A nanobody against an AF1514 family protein, followed round by round

The target is an AF1514 family protein from bacteria, and the binder is a nanobody, a single antibody domain of 123 residues. Both chains are numbered sequentially from their first residue. Nothing here was measured: the structures, and the effect of every mutation, come from a structure prediction model's own assessment of the interface.

Target sequence: MQNILVSITGTELDFDSARGMAFSLAEKGNKDTSLVAWHDGIKQKHSPCCVRCELGGRPGWEVYGENHQGRLMIIFNDRQYVFIHT

Starting nanobody: QVQLQESGGGLVQAGGSLRLSCTASGRTSSIRAMGWFRQAPGKDREFVAAINWSSGGSDNAGSVKGRFTISRDNAKNTVYLQMNSLKPEDTAVYYCAALVLVDEERNRVEAYWGQGTQVTVSS

A model of the two together, with the target as the first chain:
Amino acid sequence: MQNILVSITGTELDFDSARGMAFSLAEKGNKDTSLVAWHDGIKQKHSPCCVRCELGGRPGWEVYGENHQGRLMIIFNDRQYVFIHT
Amino acid sequence: QVQLQESGGGLVQAGGSLRLSCTASGRTSSIRAMGWFRQAPGKDREFVAAINWSSGGSDNAGSVKGRFTISRDNAKNTVYLQMNSLKPEDTAVYYCAALVLVDEERNRVEAYWGQGTQVTVSS
Repeated sequence: MQNILVSITGTELDFDSARGMAFSLAEKGNKDTSLVAWHDGIKQKHSPCCVRCELGGRPGWEVYGENHQGRLMIIFNDRQYVFIHT
Repeated sequence: QVQLQESGGGLVQAGGSLRLSCTASGRTSSIRAMGWFRQAPGKDREFVAAINWSSGGSDNAGSVKGRFTISRDNAKNTVYLQMNSLKPEDTAVYYCAALVLVDEERNRVEAYWGQGTQVTVSS
């Protein structure tokens, strides 16, 4: 799974903005890209909601995404928002 | 390293149309995506639409789906926002953004912003 690190300054970044930008980045290399996991570091929420908090020292949502065909992990502002795409 | 210049804003009546343009200059070969955000008075800047620079794949915010279309012309380093069926709630300053690869080894991307263009929709 490849990482993309995105730094956004000059505006208050919200979840929907980050999600839209992540989708645009993810379409390179897979036009049928799907969002399989995400983390909202501001509201402390994630999807899937039913995964364990940690697996082997890693967040459960991250391990889930990796094991469900996650290709790209797109990380905004030092994990303020994270999106895992196929 | 990348400069963005918006144009095409103005005053328009509800139901009308406008087309915004944003031209990138500088180190444009590293652009990975471009898009539009808007900021209404007293609100935070919100996502409107984005387009993948190489594929042309696009995504729109739900509030503008079916009314706004984003497109690009790679040869002119220009992204467009076609705004149809405009409503008073679309009144905002519209900002162009570019996601630019700044560190290939670490796969790091930074956002660059334009100065904004005012769109006013009267009822």

In the starting model, the nanobody sat across a strand of the target (Q2 to S7), the loop after it (I8 to E12) and one face of a helix (S17 to E27). The CDR3 of the binder ran alongside the strand: N107, V109 and A111 shared backbone-to-backbone hydrogen bonds with the target's L5 and S7, while L99 reached the helix at M21 and L25. In CDR2, the side chain of N52 hydrogen-bonded to the backbone of the target's S24, and D59 lay against F23. Framework residues F37, F47, R45 and W113 covered S17, G20, M21 and T11. One awkward feature was R32 of CDR1, a positive charge close to the target's K28.

Each round below tested one or more mutations on the best design so far.

1. Round 1 tested S55R/G57Q/E110S, and computed binding went down, so the starting design was kept. S55 and G57 are CDR2 residues that had only grazed the target's E27. R55 now hydrogen-bonded to the backbone of E27, and Q57 rested against the same residue. E110, in CDR3, touched S7 lightly both before and after. The new contacts do not explain the loss, though the binder's D44 had also moved close to the target's E12, and two negative charges side by side may have cost something.

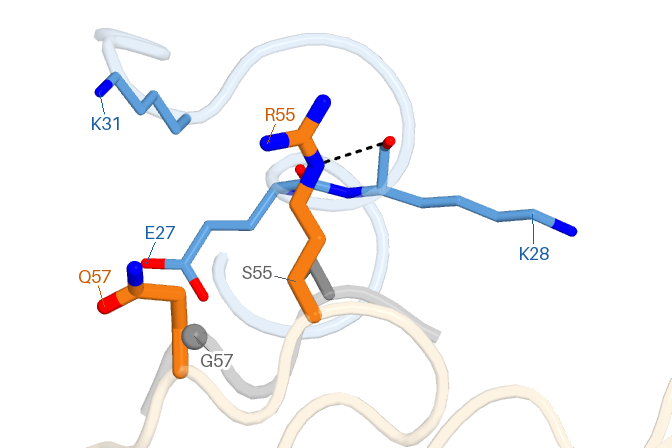
Close-up of S55R and G57Q, with old side chains in gray, new ones in orange and the target's E27, K28 and K31 in blue. Throughout, dashed lines are the polar contacts of just the one model drawn; only those that persist from model to model count as bonds in the text.

2. Round 2 tested S54Q/L99I/E110S. The combination was predicted to be strongly damaging, and the best design so far did not change. The model could no longer place the binder with confidence, so there are no new contacts to compare. Before the change, L99 had filled the space against M21 and L25, while S54 and E110 had made only slight contact with K28 and S7. L99I altered the most engaged of the three positions, but this round cannot separate its effect from the others.

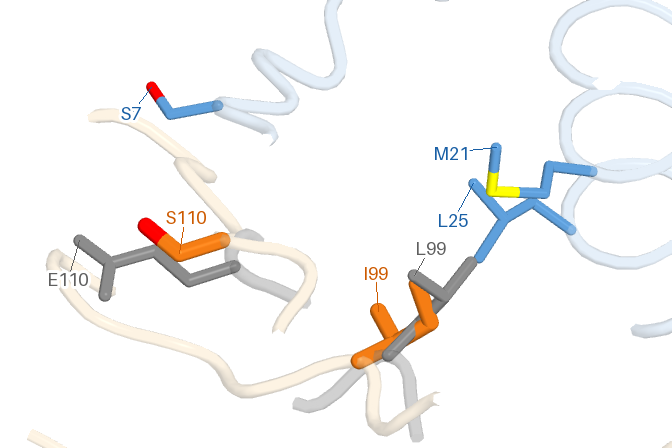
Close-up of L99I and E110S, with the target's S7, M21 and L25.

3. Round 3 tested A111G alone. It was predicted to be tolerated, with binding about the same, and it was not carried forward. A111 sits in the part of CDR3 that runs beside the target strand. Its backbone pairing with S7 survived, as glycine still has a backbone to offer, but the small contact between the alanine side chain and I8 disappeared. The binder's W113 came to rest on I8 instead, which may be why so little changed.

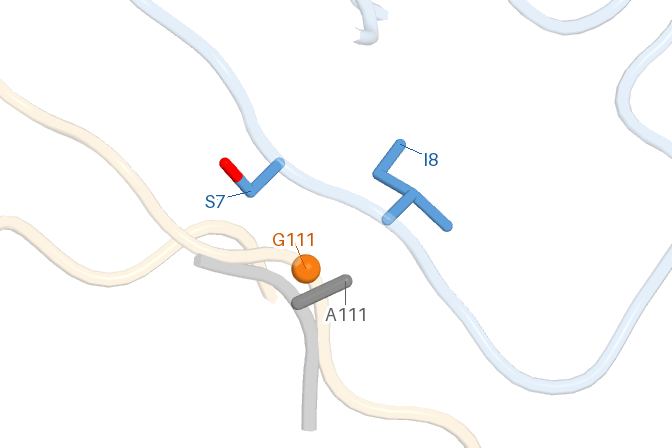
Close-up of A111G, with the target's S7 and I8.

4. Round 4 tested N52S/L99I/R106Y, and predicted binding was far weaker. The starting design stayed in place. Once more the model offered no trustworthy placement, so the cause cannot be read from contacts. What had been at stake was N52's hydrogen bond to the backbone of S24 and L99's hold on M21 and L25; R106 had only brushed L5. L99I had also been present in round 2, which raises suspicion about it without proving anything.

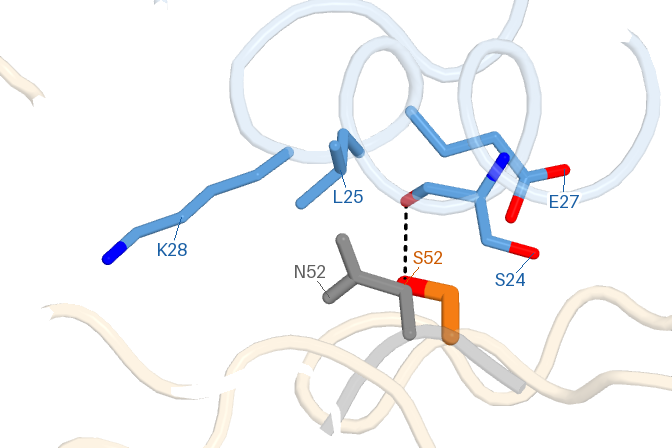
Close-up of N52S, with the target's S24, L25, E27 and K28.

5. Round 5 tested S58G/D59A/E110R, and computed binding stayed about level. None of the three was kept. In CDR2, A59 lay against the target's F23 just as D59 had, and G58 kept the same light touch on F23 and E27. R110 in CDR3 still only skimmed S7. The acid at 59 was probably not essential, since its neighbor F23 is an uncharged aromatic ring that alanine can also touch.

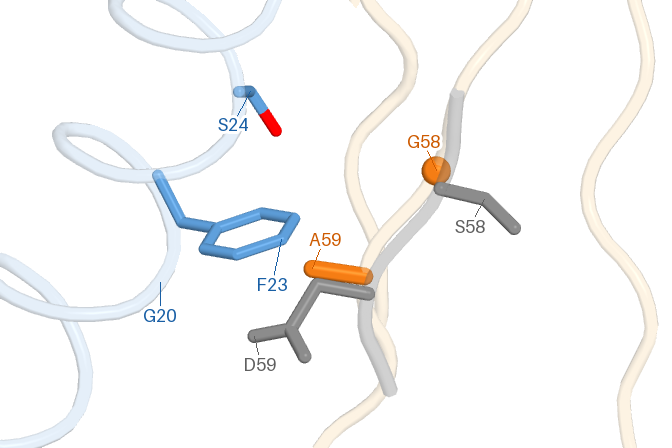
Close-up of D59A and S58G, with the target's G20, F23 and S24.

6. Round 6 tested L99F alone. It was predicted to be advantageous, and the design carrying F99 became the best design so far. The leucine had touched both M21 and L25, whereas the phenylalanine rested on M21 only. Around it, N52 gained a hydrogen bond to the backbone of E27, the backbone of F47 bonded to S17, and N107 settled against N3. R32 was also no longer crowding K28, and relief from that like-charge pair may be part of the gain.

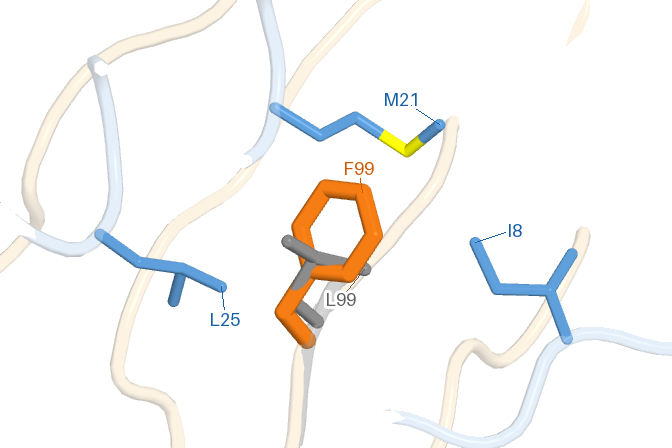
Close-up of L99F, with the target's I8, M21 and L25.

7. Round 7 tested A33S/W53V/F99L, which returned position 99 to its original leucine. Predicted binding was stronger, and all three changes were carried forward. A33, in CDR1, had scarcely met L25; S33 hydrogen-bonded to the target's S24 and lay against it. A small polar side chain plausibly suits a serine neighbor better than alanine does. L99 again covered both M21 and L25. Position 53, in CDR2, had no lasting target contact with either side chain, so its share of the gain is unclear, and the three effects cannot be separated.

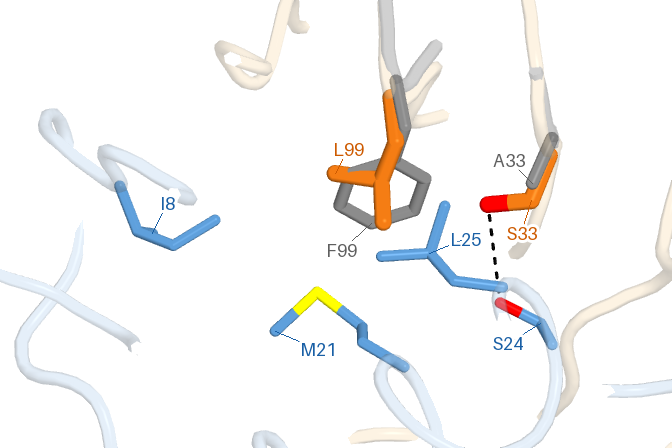
Close-up of F99L and A33S, with the target's I8, M21, S24 and L25.

8. Round 8 tested N52G/R108F/A111L, and computed binding went up. This triple mutant became the best design so far. G52 gave up the asparagine's hydrogen bonds to the backbones of S24 and E27, yet the backbones of V53 and S54 now bonded to E27. In CDR3, R108 had lain against L5, while F108 covered both L5 and S7. L111 kept the backbone pairing with S7 and the contact with I8. Larger nonpolar side chains probably suit the greasy L5 and I8, although no single mutation can claim the credit.

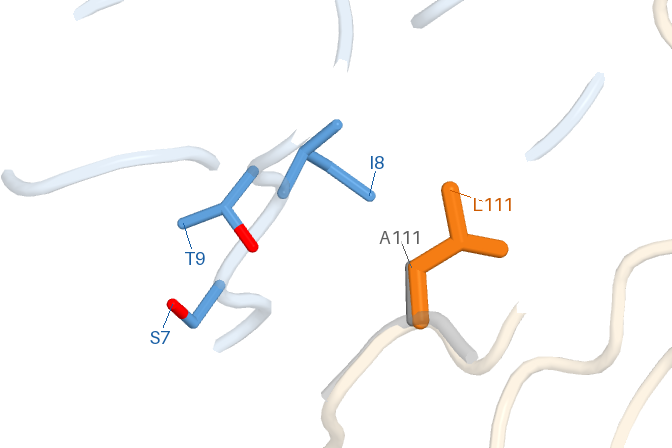
Close-up of A111L, with the target's S7, I8 and T9.

9. Round 9 tested S55R/S58E/L99I. The set was predicted to be damaging, and the round 8 design was retained. S55 had hydrogen-bonded to E27 through both its backbone and its side chain, and had rested on K31. R55 lost those bonds and put its positive charge close to K31, a likely source of repulsion. E58 touched F23 as lightly as S58 had, and I99 still met M21 and L25. The backbone bonds from V53 and S54 to E27 were gone too.

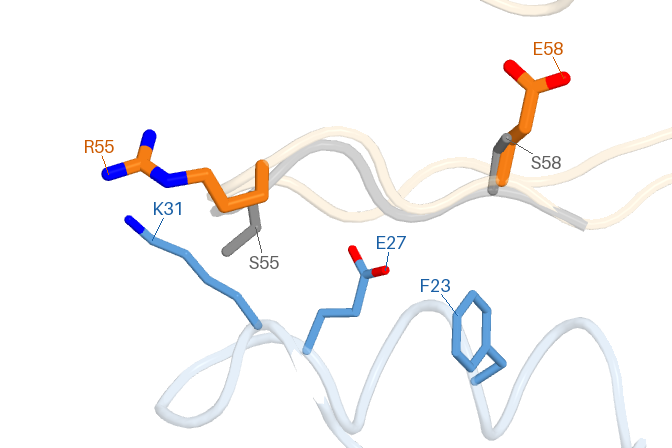
Close-up of S55R and S58E, with the target's F23, E27 and K31.

10. Round 10 tested E105R alone, and predicted binding was essentially unchanged. The best design so far stood. This CDR3 residue had no lasting contact with the target as glutamate or as arginine, so even a reversal of charge had little to act on. V53's backbone bond to E27 was lost in the new model, with no clear effect on the prediction.

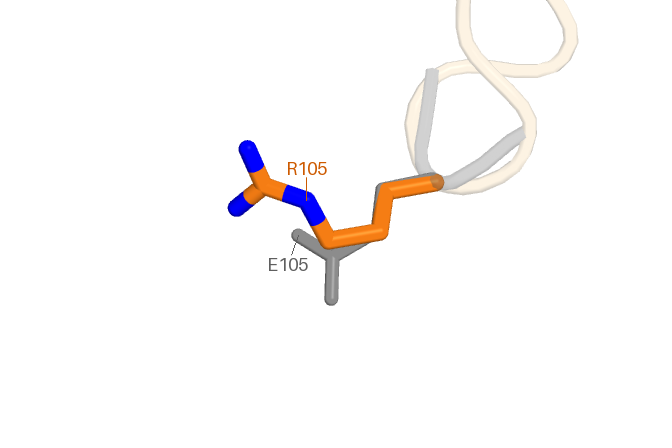
Close-up of E105R, with no target residue close enough to be drawn.

11. Round 11 tested G57R alone; it was predicted to be tolerated, neither helping nor hurting noticeably, and was not adopted. G57, in CDR2, had only skimmed F23 and E27, while R57 lay along E27, a partner of opposite charge. Against that, S33 lost its hydrogen bond to S24, and R32 moved onto L25 and K28. The gain and the losses may have canceled out.

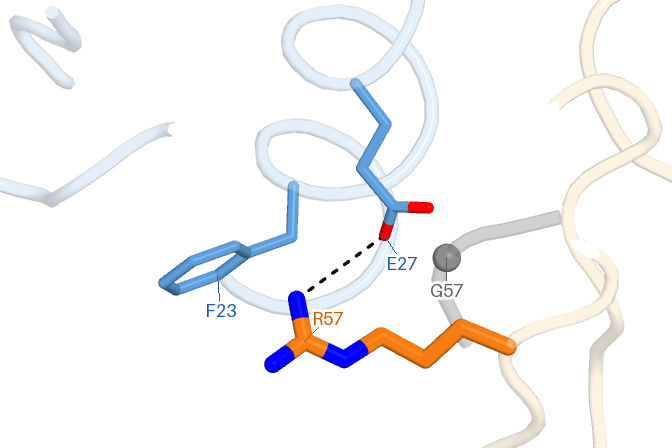
Close-up of G57R, with the target's F23 and E27.

12. Round 12 tested R106N alone. Computed binding held steady, and the best design so far remained as it was. R106 is in CDR3, at the fringe of the contact with L5, and N106 touched that residue just as faintly. With so little contact on either side of the change, a small effect is unsurprising.

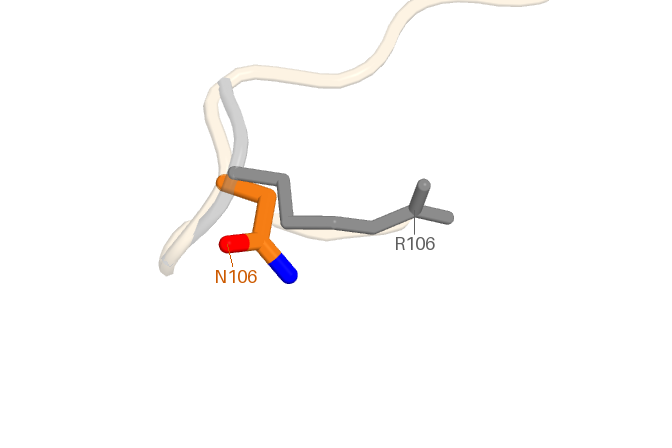
Close-up of R106N, with no target residue close enough to be drawn.

13. Round 13 tested G52K/L99F/F108H, and predicted binding was far weaker, so none was carried forward. The contacts alone would not have suggested this. K52 met F23 and S24 and hydrogen-bonded to the backbone of A26, F99 reached V6 as well as M21 and L25, and H108 added a hydrogen bond to S7. On the other side, S55 lost both its bonds to E27, which may account for part of the drop. L99F had been favored alone in round 6, but on a different background.

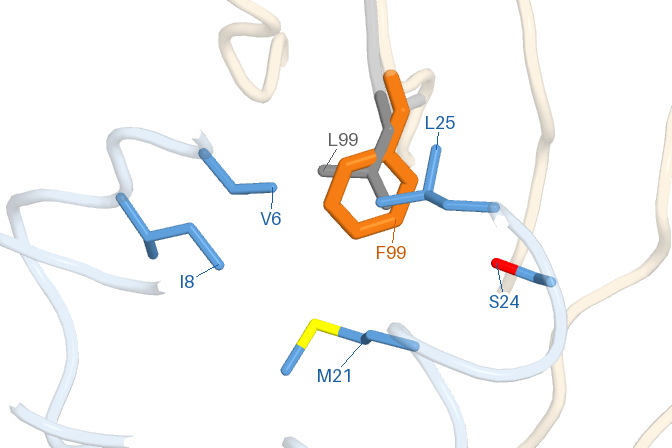
Close-up of L99F, with the target's V6, I8, M21, S24 and L25.

14. Round 14 tested I51Q alone, which was predicted to be tolerated, with no real change. The best design so far kept I51. This residue, at the start of CDR2, made only marginal contact with S24, and glutamine did the same. S33 no longer lay against S24. A position so lightly engaged probably has little influence through direct contact.

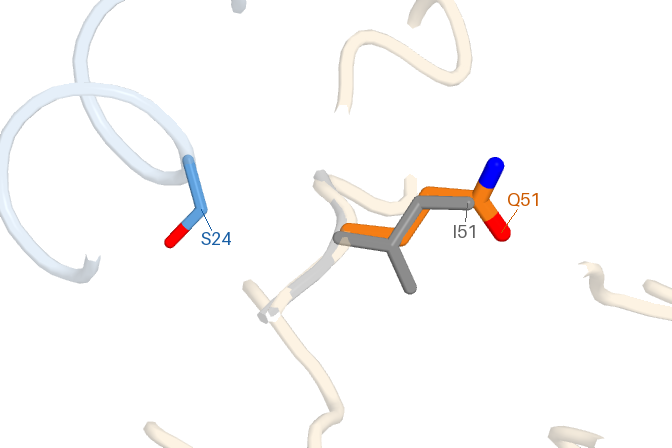
Close-up of I51Q, with the target's S24.

15. Round 15 tested G56I/S58H/L99Y, and the combination was predicted to be severely damaging. It was set aside. H58 gained contact with G20, F23 and S24 and a hydrogen bond to E27, and Y99 still covered M21 and L25. However, the backbone hydrogen bonds that V53, S55 and G56 had made to E27 all vanished. Losing the three together may have outweighed the new contacts, but the round does not show which mutation was responsible.

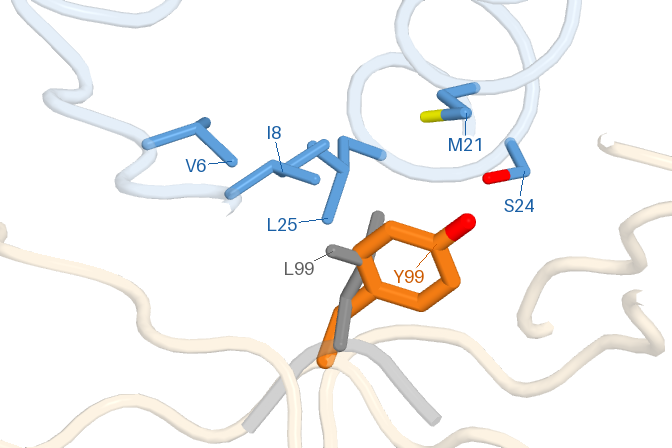
Close-up of L99Y, with the target's V6, I8, M21, S24 and L25.

16. Round 16 tested G56Y alone, and computed binding was about the same, leaving the best design so far in place. G56 had offered a backbone hydrogen bond to E27; Y56 had no lasting contact with the target, and S55's side-chain bond to E27 went as well. The contacts do not explain why the prediction held. Perhaps the remaining CDR2 contacts were enough.

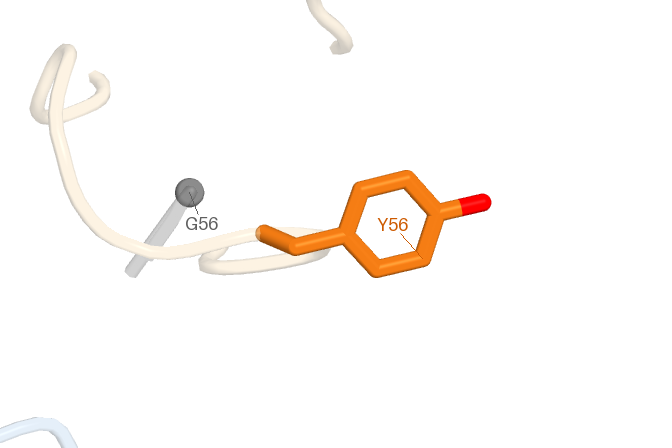
Close-up of G56Y, with the old binder laid onto the new pose and no target residue close enough to be drawn.

17. Round 17 tested G52A/S54G/L111Y. Predicted binding was far weaker, and the round 8 design was kept. The model gave no reliable placement for the binder, so the new contacts are unknown. Before the change, S54 had bonded to E27 through its backbone and rested on K28, L111 had paired with S7 and covered I8, and G52 had only skimmed S24 and E27. Which of the three mattered most cannot be told.

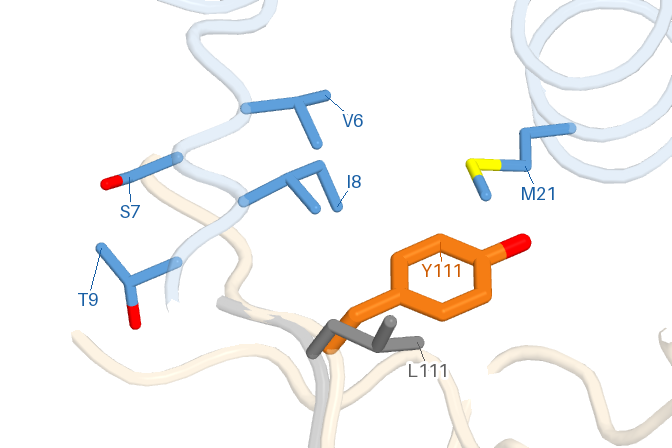
Close-up of L111Y, with the target's V6, S7, I8, T9 and M21.

The best design overall was therefore the one from round 8. It differs from the start by A33S/N52G/W53V/R108F/A111L, and its predicted binding is far stronger than the starting design's.

Final nanobody: QVQLQESGGGLVQAGGSLRLSCTASGRTSSIRSMGWFRQAPGKDREFVAAIGVSSGGSDNAGSVKGRFTISRDNAKNTVYLQMNSLKPEDTAVYYCAALVLVDEERNFVELYWGQGTQVTVSS

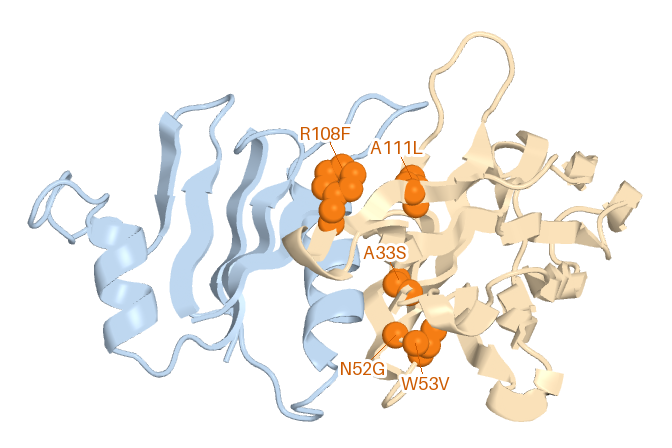
The whole final complex, with the target in pale blue, the binder in pale orange and the side chains that differ from the start as orange spheres.

What does this target want from a binder? The predictions favor a CDR3 that runs along the target's strand, with the backbones of N107, V109 and L111 pairing with L5 and S7. Side chains there should be nonpolar where they meet L5 and I8: F108 and L111 arrived together in a favored design, though neither was tested alone, and A111G was merely tolerated.

Position 99 needs a nonpolar side chain against M21 and L25. Leucine served in the final design, and phenylalanine helped the starting one. Isoleucine and tyrosine appeared only in combinations that fared worse, so they are doubtful choices rather than proven faults.

CDR2 seems to work best as a compact loop whose backbone bonds to E27. Serine at 55 is the safer choice, since arginine there was in two losing combinations, once close to K31. Glycine at 52 came with a gain, while lysine and alanine in its place came with large losses, always alongside other changes. Serine at 33 is a promising small polar partner for S24. Positions 51, 57, 105 and 106 each accepted a single substitution with little predicted effect, which leaves them room to vary but little sign of improving binding.

Above all, the predictions advise against adding positive charge near K28 and K31, and against judging a mutation by its new contacts alone: several combinations gained contacts and were still predicted to bind less well.